# Editing a minibinder against a Bacteroidales DUF4373 protein

Target, a DUF4373 domain-containing protein from Bacteroidales: MARPKKLALESFPFSVEFFSDEKVIGIDGEFGSKGVLAMVLLMCAIYRSNGYFMHWNAQACVELSGETASISPELLNAVVLRLVKRGFFDRGLFNTAHVLTSKAIQRRYFAAVRRRASWHNALYVFPDVLADDARPKVTMFASD

Starting binder, 66 residues: MLSPEKEARLRREARNMIDTVEIFRKARGREASDDIFRDLREYMGLFDLSPDLARFIEEAARERFQ

Structure prediction before any mutation:
Amino acid sequence: MARPKKLALESFPFSVEFFSDEKVIGIDGEFGSKGVLAMVLLMCAIYRSNGYFMHWNAQACVELSGETASISPELLNAVVLRLVKRGFFDRGLFNTAHVLTSKAIQRRYFAAVRRRASWHNALYVFPDVLADDARPKVTMFASD
Amino acid sequence: MLSPEKEARLRREARNMIDTVEIFRKARGREASDDIFRDLREYMGLFDLSPDLARFIEEAARERFQ
């Protein structure tokens, strides 16, 4: 499980507009309320692990679906694939590296960690997210 | 200053940065781009890299792409 000085977050802002989002409405229409629960489960899993991404495979799917009795691994994976297709997760990184992330997830993450003294990890970070942020250059502390 | 453990970590981070640049080029449809070193330098410019890490990135890139 994530430690305080790793990339993980203990909490993240949840938008009051979540249920009005077209992607959420689409998931609700296709998979019902279990699909929407799966979206929340996925967001929690991403932010509490690597903070702005997670690797997706059969083991991750089984482990995450096991956190609730109401979502089968098959349903969870189907929701992930739909979210990739609809652009909730970046399709390129998913297809190339089996990574769940997006510019929106990363923007939210980096806004949340802005006050930390340092972080170091360039893995899968979108240039647009860093370039559009008016903050100083990200510091990589490789020697601690 | 640069223990074997710290050097291994820096070389892993160098590989991660190069892998990320390659993945973005492939994923964003920049197949057969003619200047991966320019793309790598541009990406590196978004970070405040230590001299050791910058050197390891350049070494790893030369080994991989030459």

The starting binder lay against the target's helical residues Gly92, Leu93, Thr96, Pro127 and Leu130, the loop from Ala122 to Phe126, and the tail from Lys137 to Asp144. All structures and binding outcomes here were computed, not measured. Each design was made from, and compared with, the best so far, called the parent. Edits always refer to the binder.

## R15A and A27S

Both edits fell in helix 1, where Arg15 had no steady target contact and Ala27 touched the target's Gly92. The pair could be thought of as an upgrade to predicted binding, and became the parent.

Ser27 reached the target's Thr96 as well as Gly92, while Ala15 made no steady contact. The binder's Thr20 gained a hydrogen bond to the target's Ala122 backbone, and its Phe47 left Met140. Serine may have filled this edge better, though neither edit was tested alone.

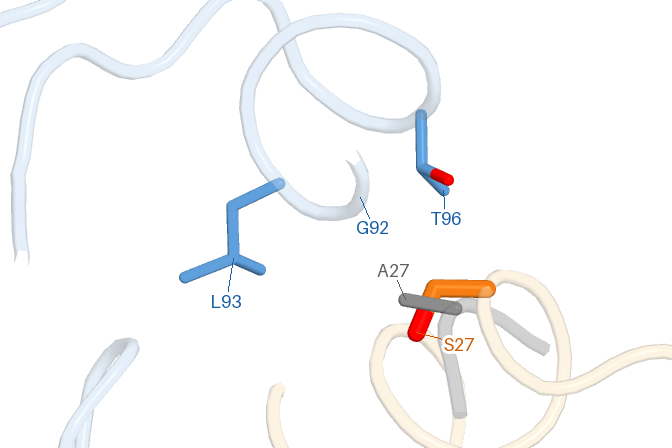
A27S beside target Gly92, Leu93 and Thr96, with the old side chain gray, the new one orange and target residues blue. The close-ups each come from a single predicted structure, whose polar contacts are dashed; the description keeps to bonds found in a majority of the models.

## F47I and S50L

In the loop after helix 2, Phe47 rested on the target's Ala122, Leu130 and Val138, while Ser50 had no steady partner. With these edits, the binder ended up binding worse in the model.

Ile47 kept only Leu130. Leu50 picked up the target's Thr139 and Phe141, and the binder's Ile23 gained Thr96, but these gains apparently could not replace the ring's reach.

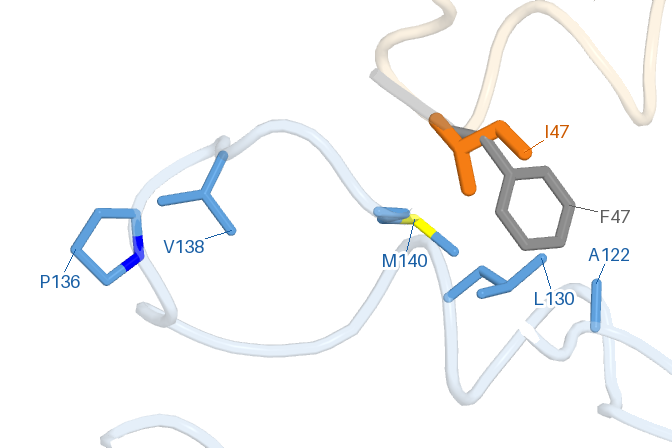
F47I with target Ala122, Leu130, Pro136, Val138 and Met140.

## K26T and L46W

Lys26 lay against the target's Thr96, and Leu46, in helix 2, against Pro127 and Leu130. The variant, modelled with the target, was seemingly a far weaker binder.

It could not be placed with confidence. Tryptophan may have been too bulky for the leucine's site, although shortening Lys26 could also have mattered.

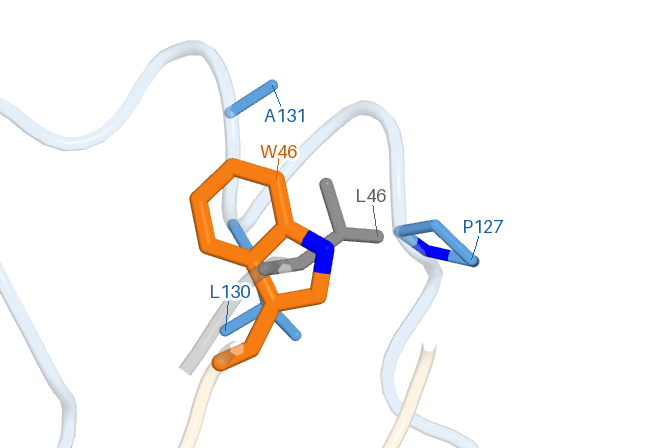
L46W with target Pro127, Leu130 and Ala131.

## Y43F

Tyr43, in helix 2, hydrogen-bonded to the backbone of the target's Ala122 and Val125 and leaned on Pro127. Introducing Y43F sharply lowered predicted binding.

No reliable complex emerged. Because this lone edit removed only a hydroxyl, the tyrosine's hydrogen bonds probably anchored the binder. A phenyl ring can cover backbone polar groups but cannot satisfy them in the same way.

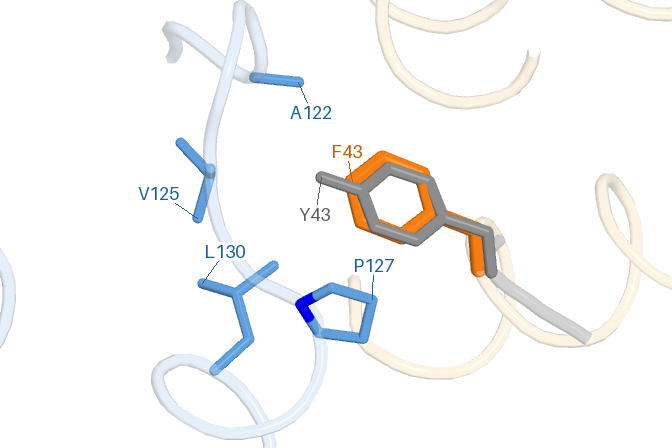
Y43F with target Ala122, Val125, Pro127 and Leu130.

## R9F and F47Y

Arg9, in helix 1, touched the target's Phe141 and formed a salt bridge with Asp144, while Phe47 contacted Ala122, Leu130 and Val138. Introducing these edits greatly reduced the binder's computed affinity.

Its position on the target became uncertain. Plausible causes were the removal of a charge pair and the addition of a hydroxyl among nonpolar side chains.

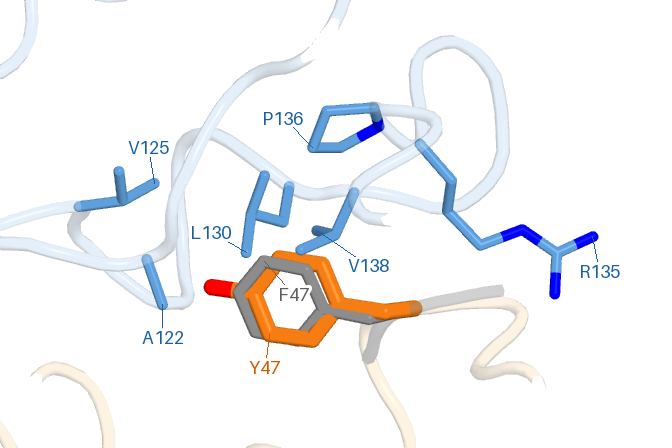
F47Y laid onto the parent's pose, near target Ala122, Leu130, Arg135 and Val138.

## L46E and F47Y

These neighbors shared the target's Leu130, with Leu46 also touching Pro127 and Phe47 touching Ala122 and Val138. The pair amounted to a large downgrade in predicted binding.

The model found no convincing arrangement. Both edits put polar groups against a hydrophobic patch, and burying glutamate's charge would be especially costly.

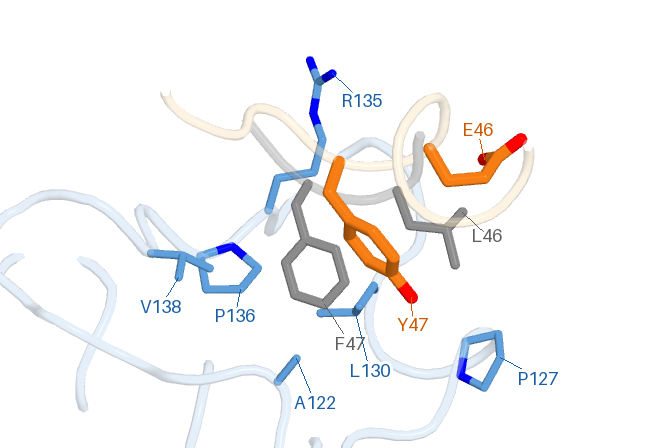
L46E and F47Y laid onto the parent's pose, near target Ala122, Pro127, Leu130 and Val138.

## I23K and L46F

Ile23, in helix 1, sat against the target's Ala97 and Tyr124, and Leu46 against Pro127 and Leu130. With this pair, the binder was expected to bind much worse.

No placement was trustworthy. Lysine brought charge to a largely nonpolar contact, and phenylalanine brought a wider, stiffer shape; either could have been responsible.

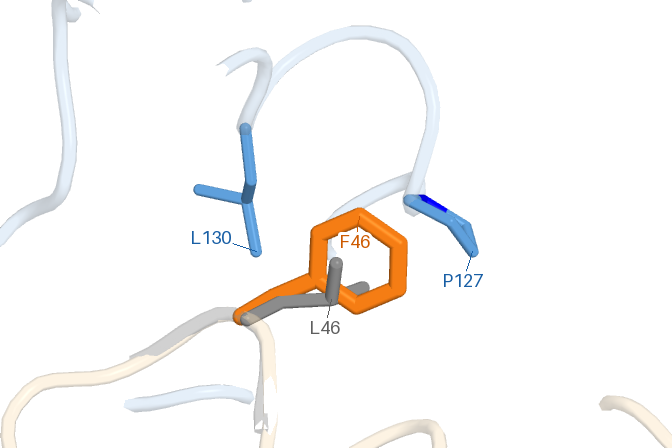
L46F laid onto the parent's pose, beside target Pro127 and Leu130.

## I23L and D48G

Ile23 contacted the target's Ala97 and Tyr124, while Asp48, in the binder's loop, lay against Lys137 and formed a salt bridge with it. The modelled variant appeared to be a far weaker binder.

Its docking was unresolved. Glycine removed the charge and may have loosened the loop, while leucine's different branching may have fitted poorly.

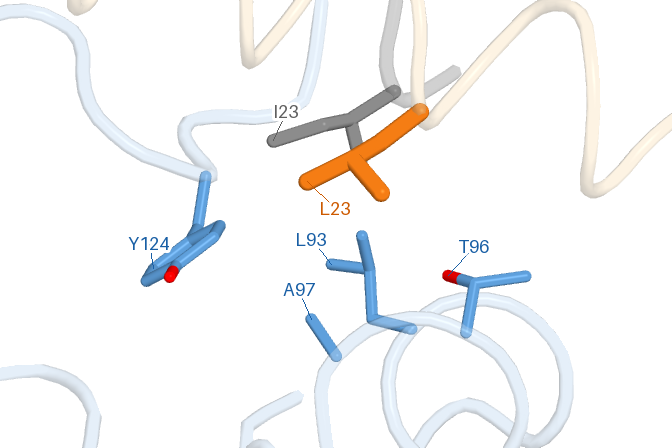
I23L with target Leu93, Thr96, Ala97 and Tyr124.

## I23V

This edit trimmed one carbon from Ile23, the residue against the target's Ala97 and Tyr124. Introducing it raised predicted binding, and this design became the parent.

Val23 kept both partners and added Thr96. Valine retains isoleucine's branching near the backbone, and its smaller size probably let helix 1 settle more snugly.

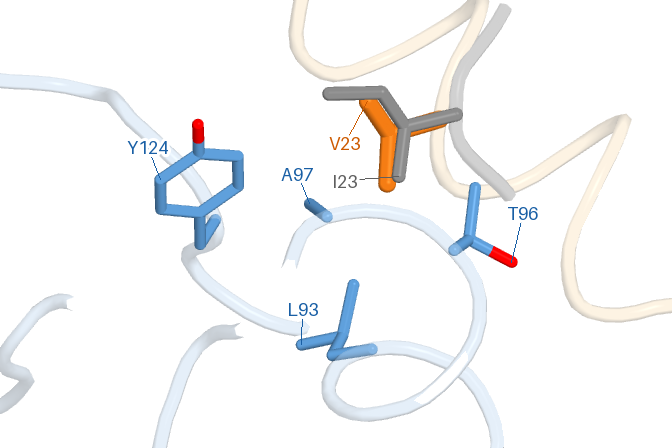
I23V with target Leu93, Thr96, Ala97 and Tyr124.

## L10M and F47V

In the new parent, Leu10 in helix 1 touched the target's Phe141, and Phe47 touched only Leu130. Introducing these edits cut the computed affinity steeply.

The binder shifted, and neither new residue held a steady contact. Its Lys26 left the target's Thr96, and its Tyr43 lost both Pro127 and the hydrogen bond to Val125. Valine may have been too short to brace the loop, though Met10 could have contributed.

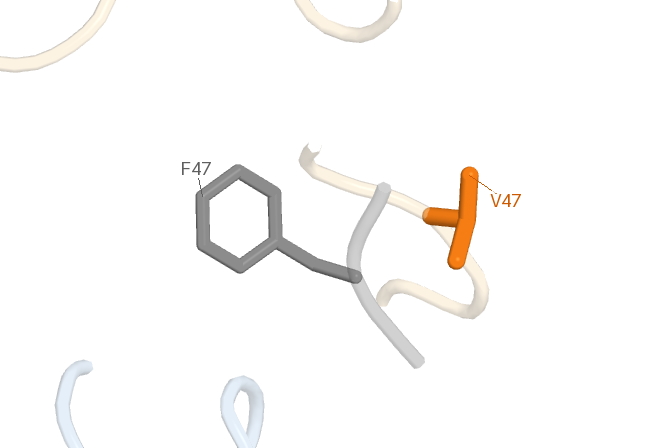
F47V with the old binder laid onto the new pose, and no target residue close enough to draw.

## N16V and L46Y

Asn16, in helix 1, touched the target's Leu123, and Leu46 covered Pro127 and Leu130. These edits were a downgrade to predicted binding.

Val16 stayed on Leu123, but the binder moved, and Tyr46 exchanged Pro127 for Ala131 while keeping Leu130. The ring may have fitted only by displacing the binder.

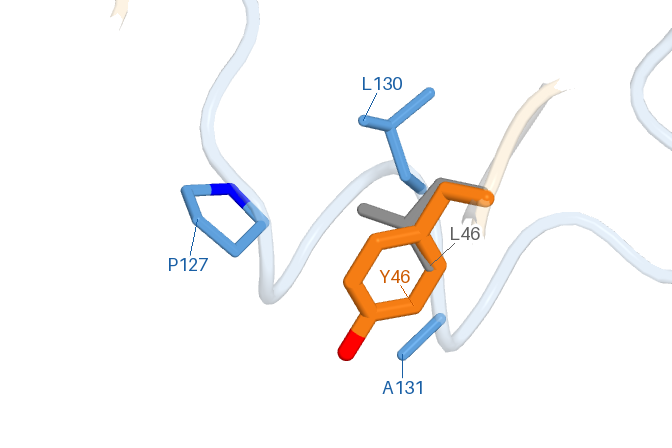
L46Y with target Pro127, Leu130 and Ala131.

## R28S and F47M

Arg28, in helix 1, just grazed the target's Phe126, and Phe47 rested on Leu130. With both replaced, the binder ended up binding much worse in the model.

No dependable pose remained. Flexible methionine may have been a poor substitute for a rigid ring, but an effect of losing Arg28 could not be excluded.

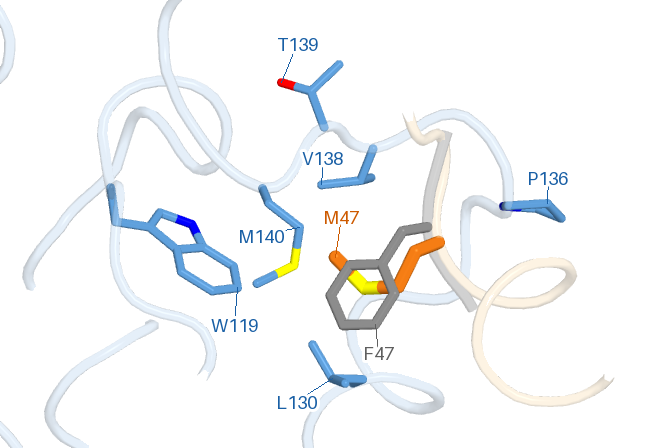
F47M laid onto the parent's pose, near target Trp119, Leu130, Val138 and Met140.

## V23A and F24W

Val23 touched the target's Thr96, Ala97 and Tyr124. Next to it, Phe24 nestled among Leu93, Tyr124, Val125, Phe126 and Pro127. Modelled in complex, the variant was seemingly far weaker.

It had no well-defined position. Tryptophan probably crowded the phenylalanine's pocket, and alanine may have left a gap beside it.

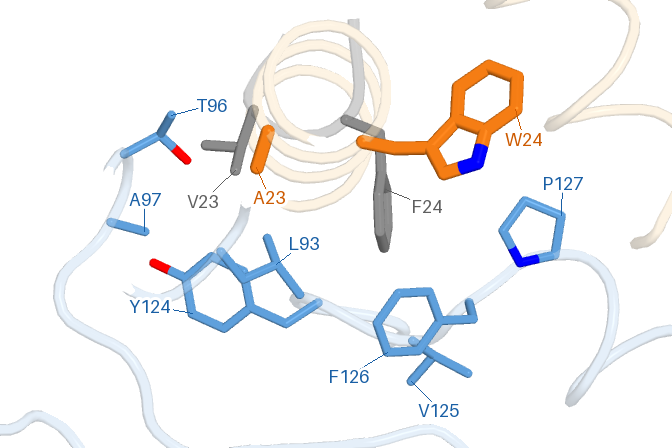
V23A and F24W with target Leu93, Thr96, Ala97 and Tyr124 through Pro127.

## F24K and L53Y

Phe24 occupied the pocket formed by the target's Leu93 and Tyr124 through Pro127, while Leu53, in helix 3, brushed Phe141. Introducing the pair lowered predicted binding drastically.

The complex could not be modelled confidently. Replacing a well-packed ring with a charged chain was the likelier cause, although Tyr53 was not tested separately.

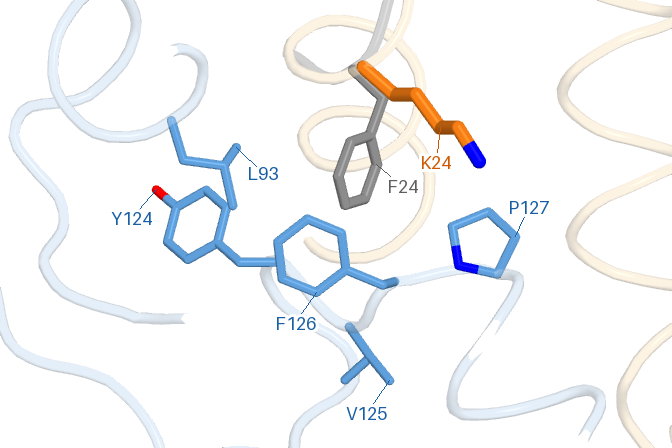
F24K laid onto the parent's pose, among target Leu93 and Tyr124 through Pro127.

## K26M and D48L

Lys26 touched the target's Thr96. Asp48 now lay against Lys137 and made a backbone-to-backbone hydrogen bond with Val138. Introducing these edits greatly lowered the binder's expected affinity.

Met26 kept Thr96 and Leu48 kept the backbone bond, but the Lys137 contact disappeared. An acid probably suited that basic neighbor better, though so small a change in contacts did not fully explain the drop.

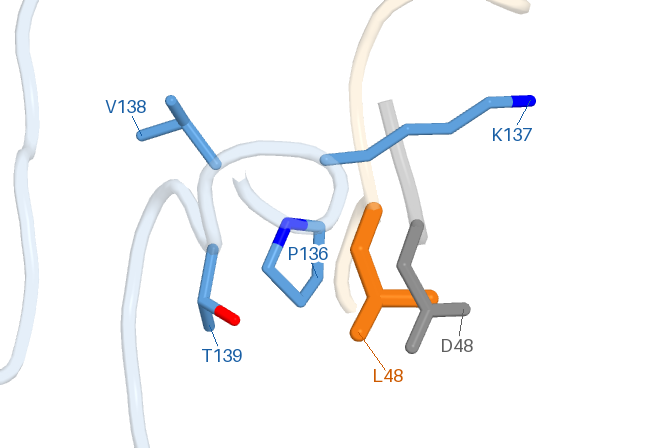
D48L with target Pro136, Lys137, Val138 and Thr139.

## R30L and L53E

Arg30, in the loop after helix 1, had no steady target contact, and Leu53 only skimmed the target's Phe141. The pair was a large upgrade to predicted binding, and became the parent.

The binder shifted, and Glu53 lay against the target's Trp119 and hydrogen-bonded to it. The binder's Leu10 and Met17 also closed on Trp119, and its Glu13 formed a hydrogen bond to His120. Glutamate can accept a bond from the indole NH, which may have helped seat the ring among nonpolar side chains. Leu30 made no steady contact, but an indirect contribution remained possible.

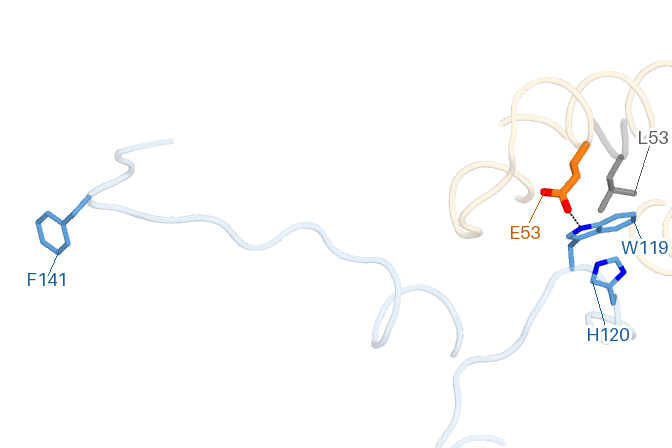
L53E with target Trp119, His120 and Phe141.

## A14R and I57K

Ala14, in helix 1, lightly touched the target's Trp119, and Ile57, in helix 3, pressed against it. With these edits, the binder was predicted to bind far worse.

No credible pose was found. Long, charged side chains probably crowded the space around the tryptophan or disturbed the binder's own helix packing.

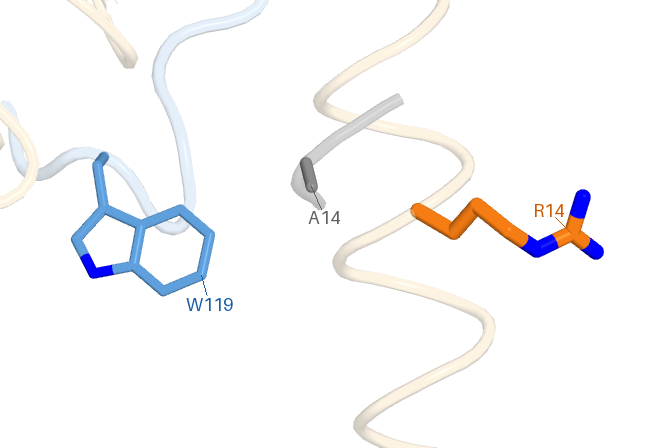
A14R laid onto the parent's pose, beside target Trp119.

## T20I

Thr20, in helix 1, lay against the target's Tyr124 and hydrogen-bonded to its backbone. The modelled variant was seemingly a much weaker binder.

It could not be docked reliably. Isoleucine kept the branched shape but added bulk and lacked the hydroxyl, suggesting that this position needed a small hydrogen-bonding side chain.

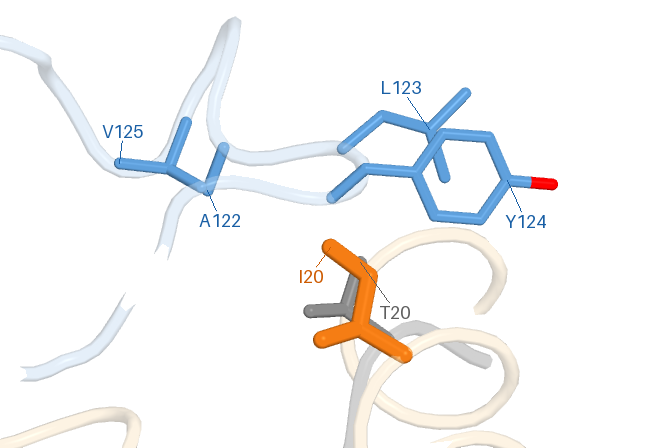
T20I laid onto the parent's pose, near target Ala122 through Val125.

## The final design

The best design carried R15A, I23V, A27S, R30L and L53E. It had a confidently modelled interface and was predicted to bind far better than the start.

Final sequence: MLSPEKEARLRREAANMIDTVEVFRKSRGLEASDDIFRDLREYMGLFDLSPDEARFIEEAARERFQ

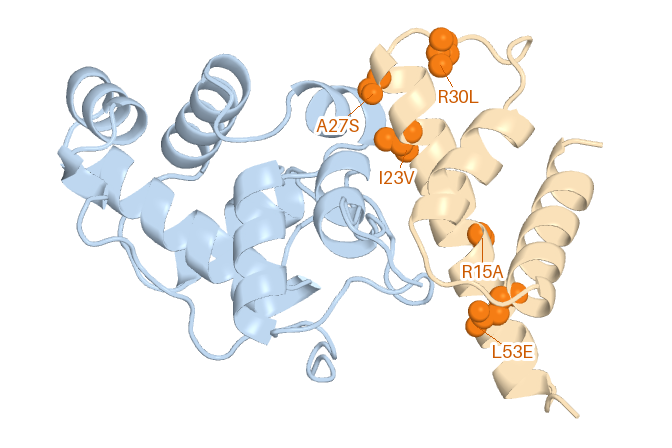
The final complex, with the target pale blue, the binder pale orange and side chains differing from the start as orange spheres.

## What the target wanted from a binder

The predictions favored hydroxyls at binder Thr20 and Tyr43, bonding to the backbone of the target's Ala122 to Val125 loop. Single edits removing either were very costly.

Around these, they favored closely fitted hydrophobic side chains: Phe24 in the pocket between the target's Leu93 and Pro127, Leu46 on Pro127 and Leu130, and Phe47 spanning Ser118, Trp119, Ala122 and Leu130. Valine outperformed isoleucine at position 23, and Ser27 sat beside the target's Gly92.

The favored pose also surrounded the target's Trp119 with the binder's Leu10, Met17, Phe47, Leu49 and Ile57. Polar contacts lined the edge, pairing binder Glu53 with Trp119, Glu13 with His120 and Asp48 with Arg116.

The predictions disfavored charge at binder positions 14, 23, 24, 46 and 57, larger rings at 24 and 46, and every tested replacement of Phe47 or Asp48. Those warnings all came from paired edits, so they were less certain than the findings for Thr20, Tyr43 and Val23.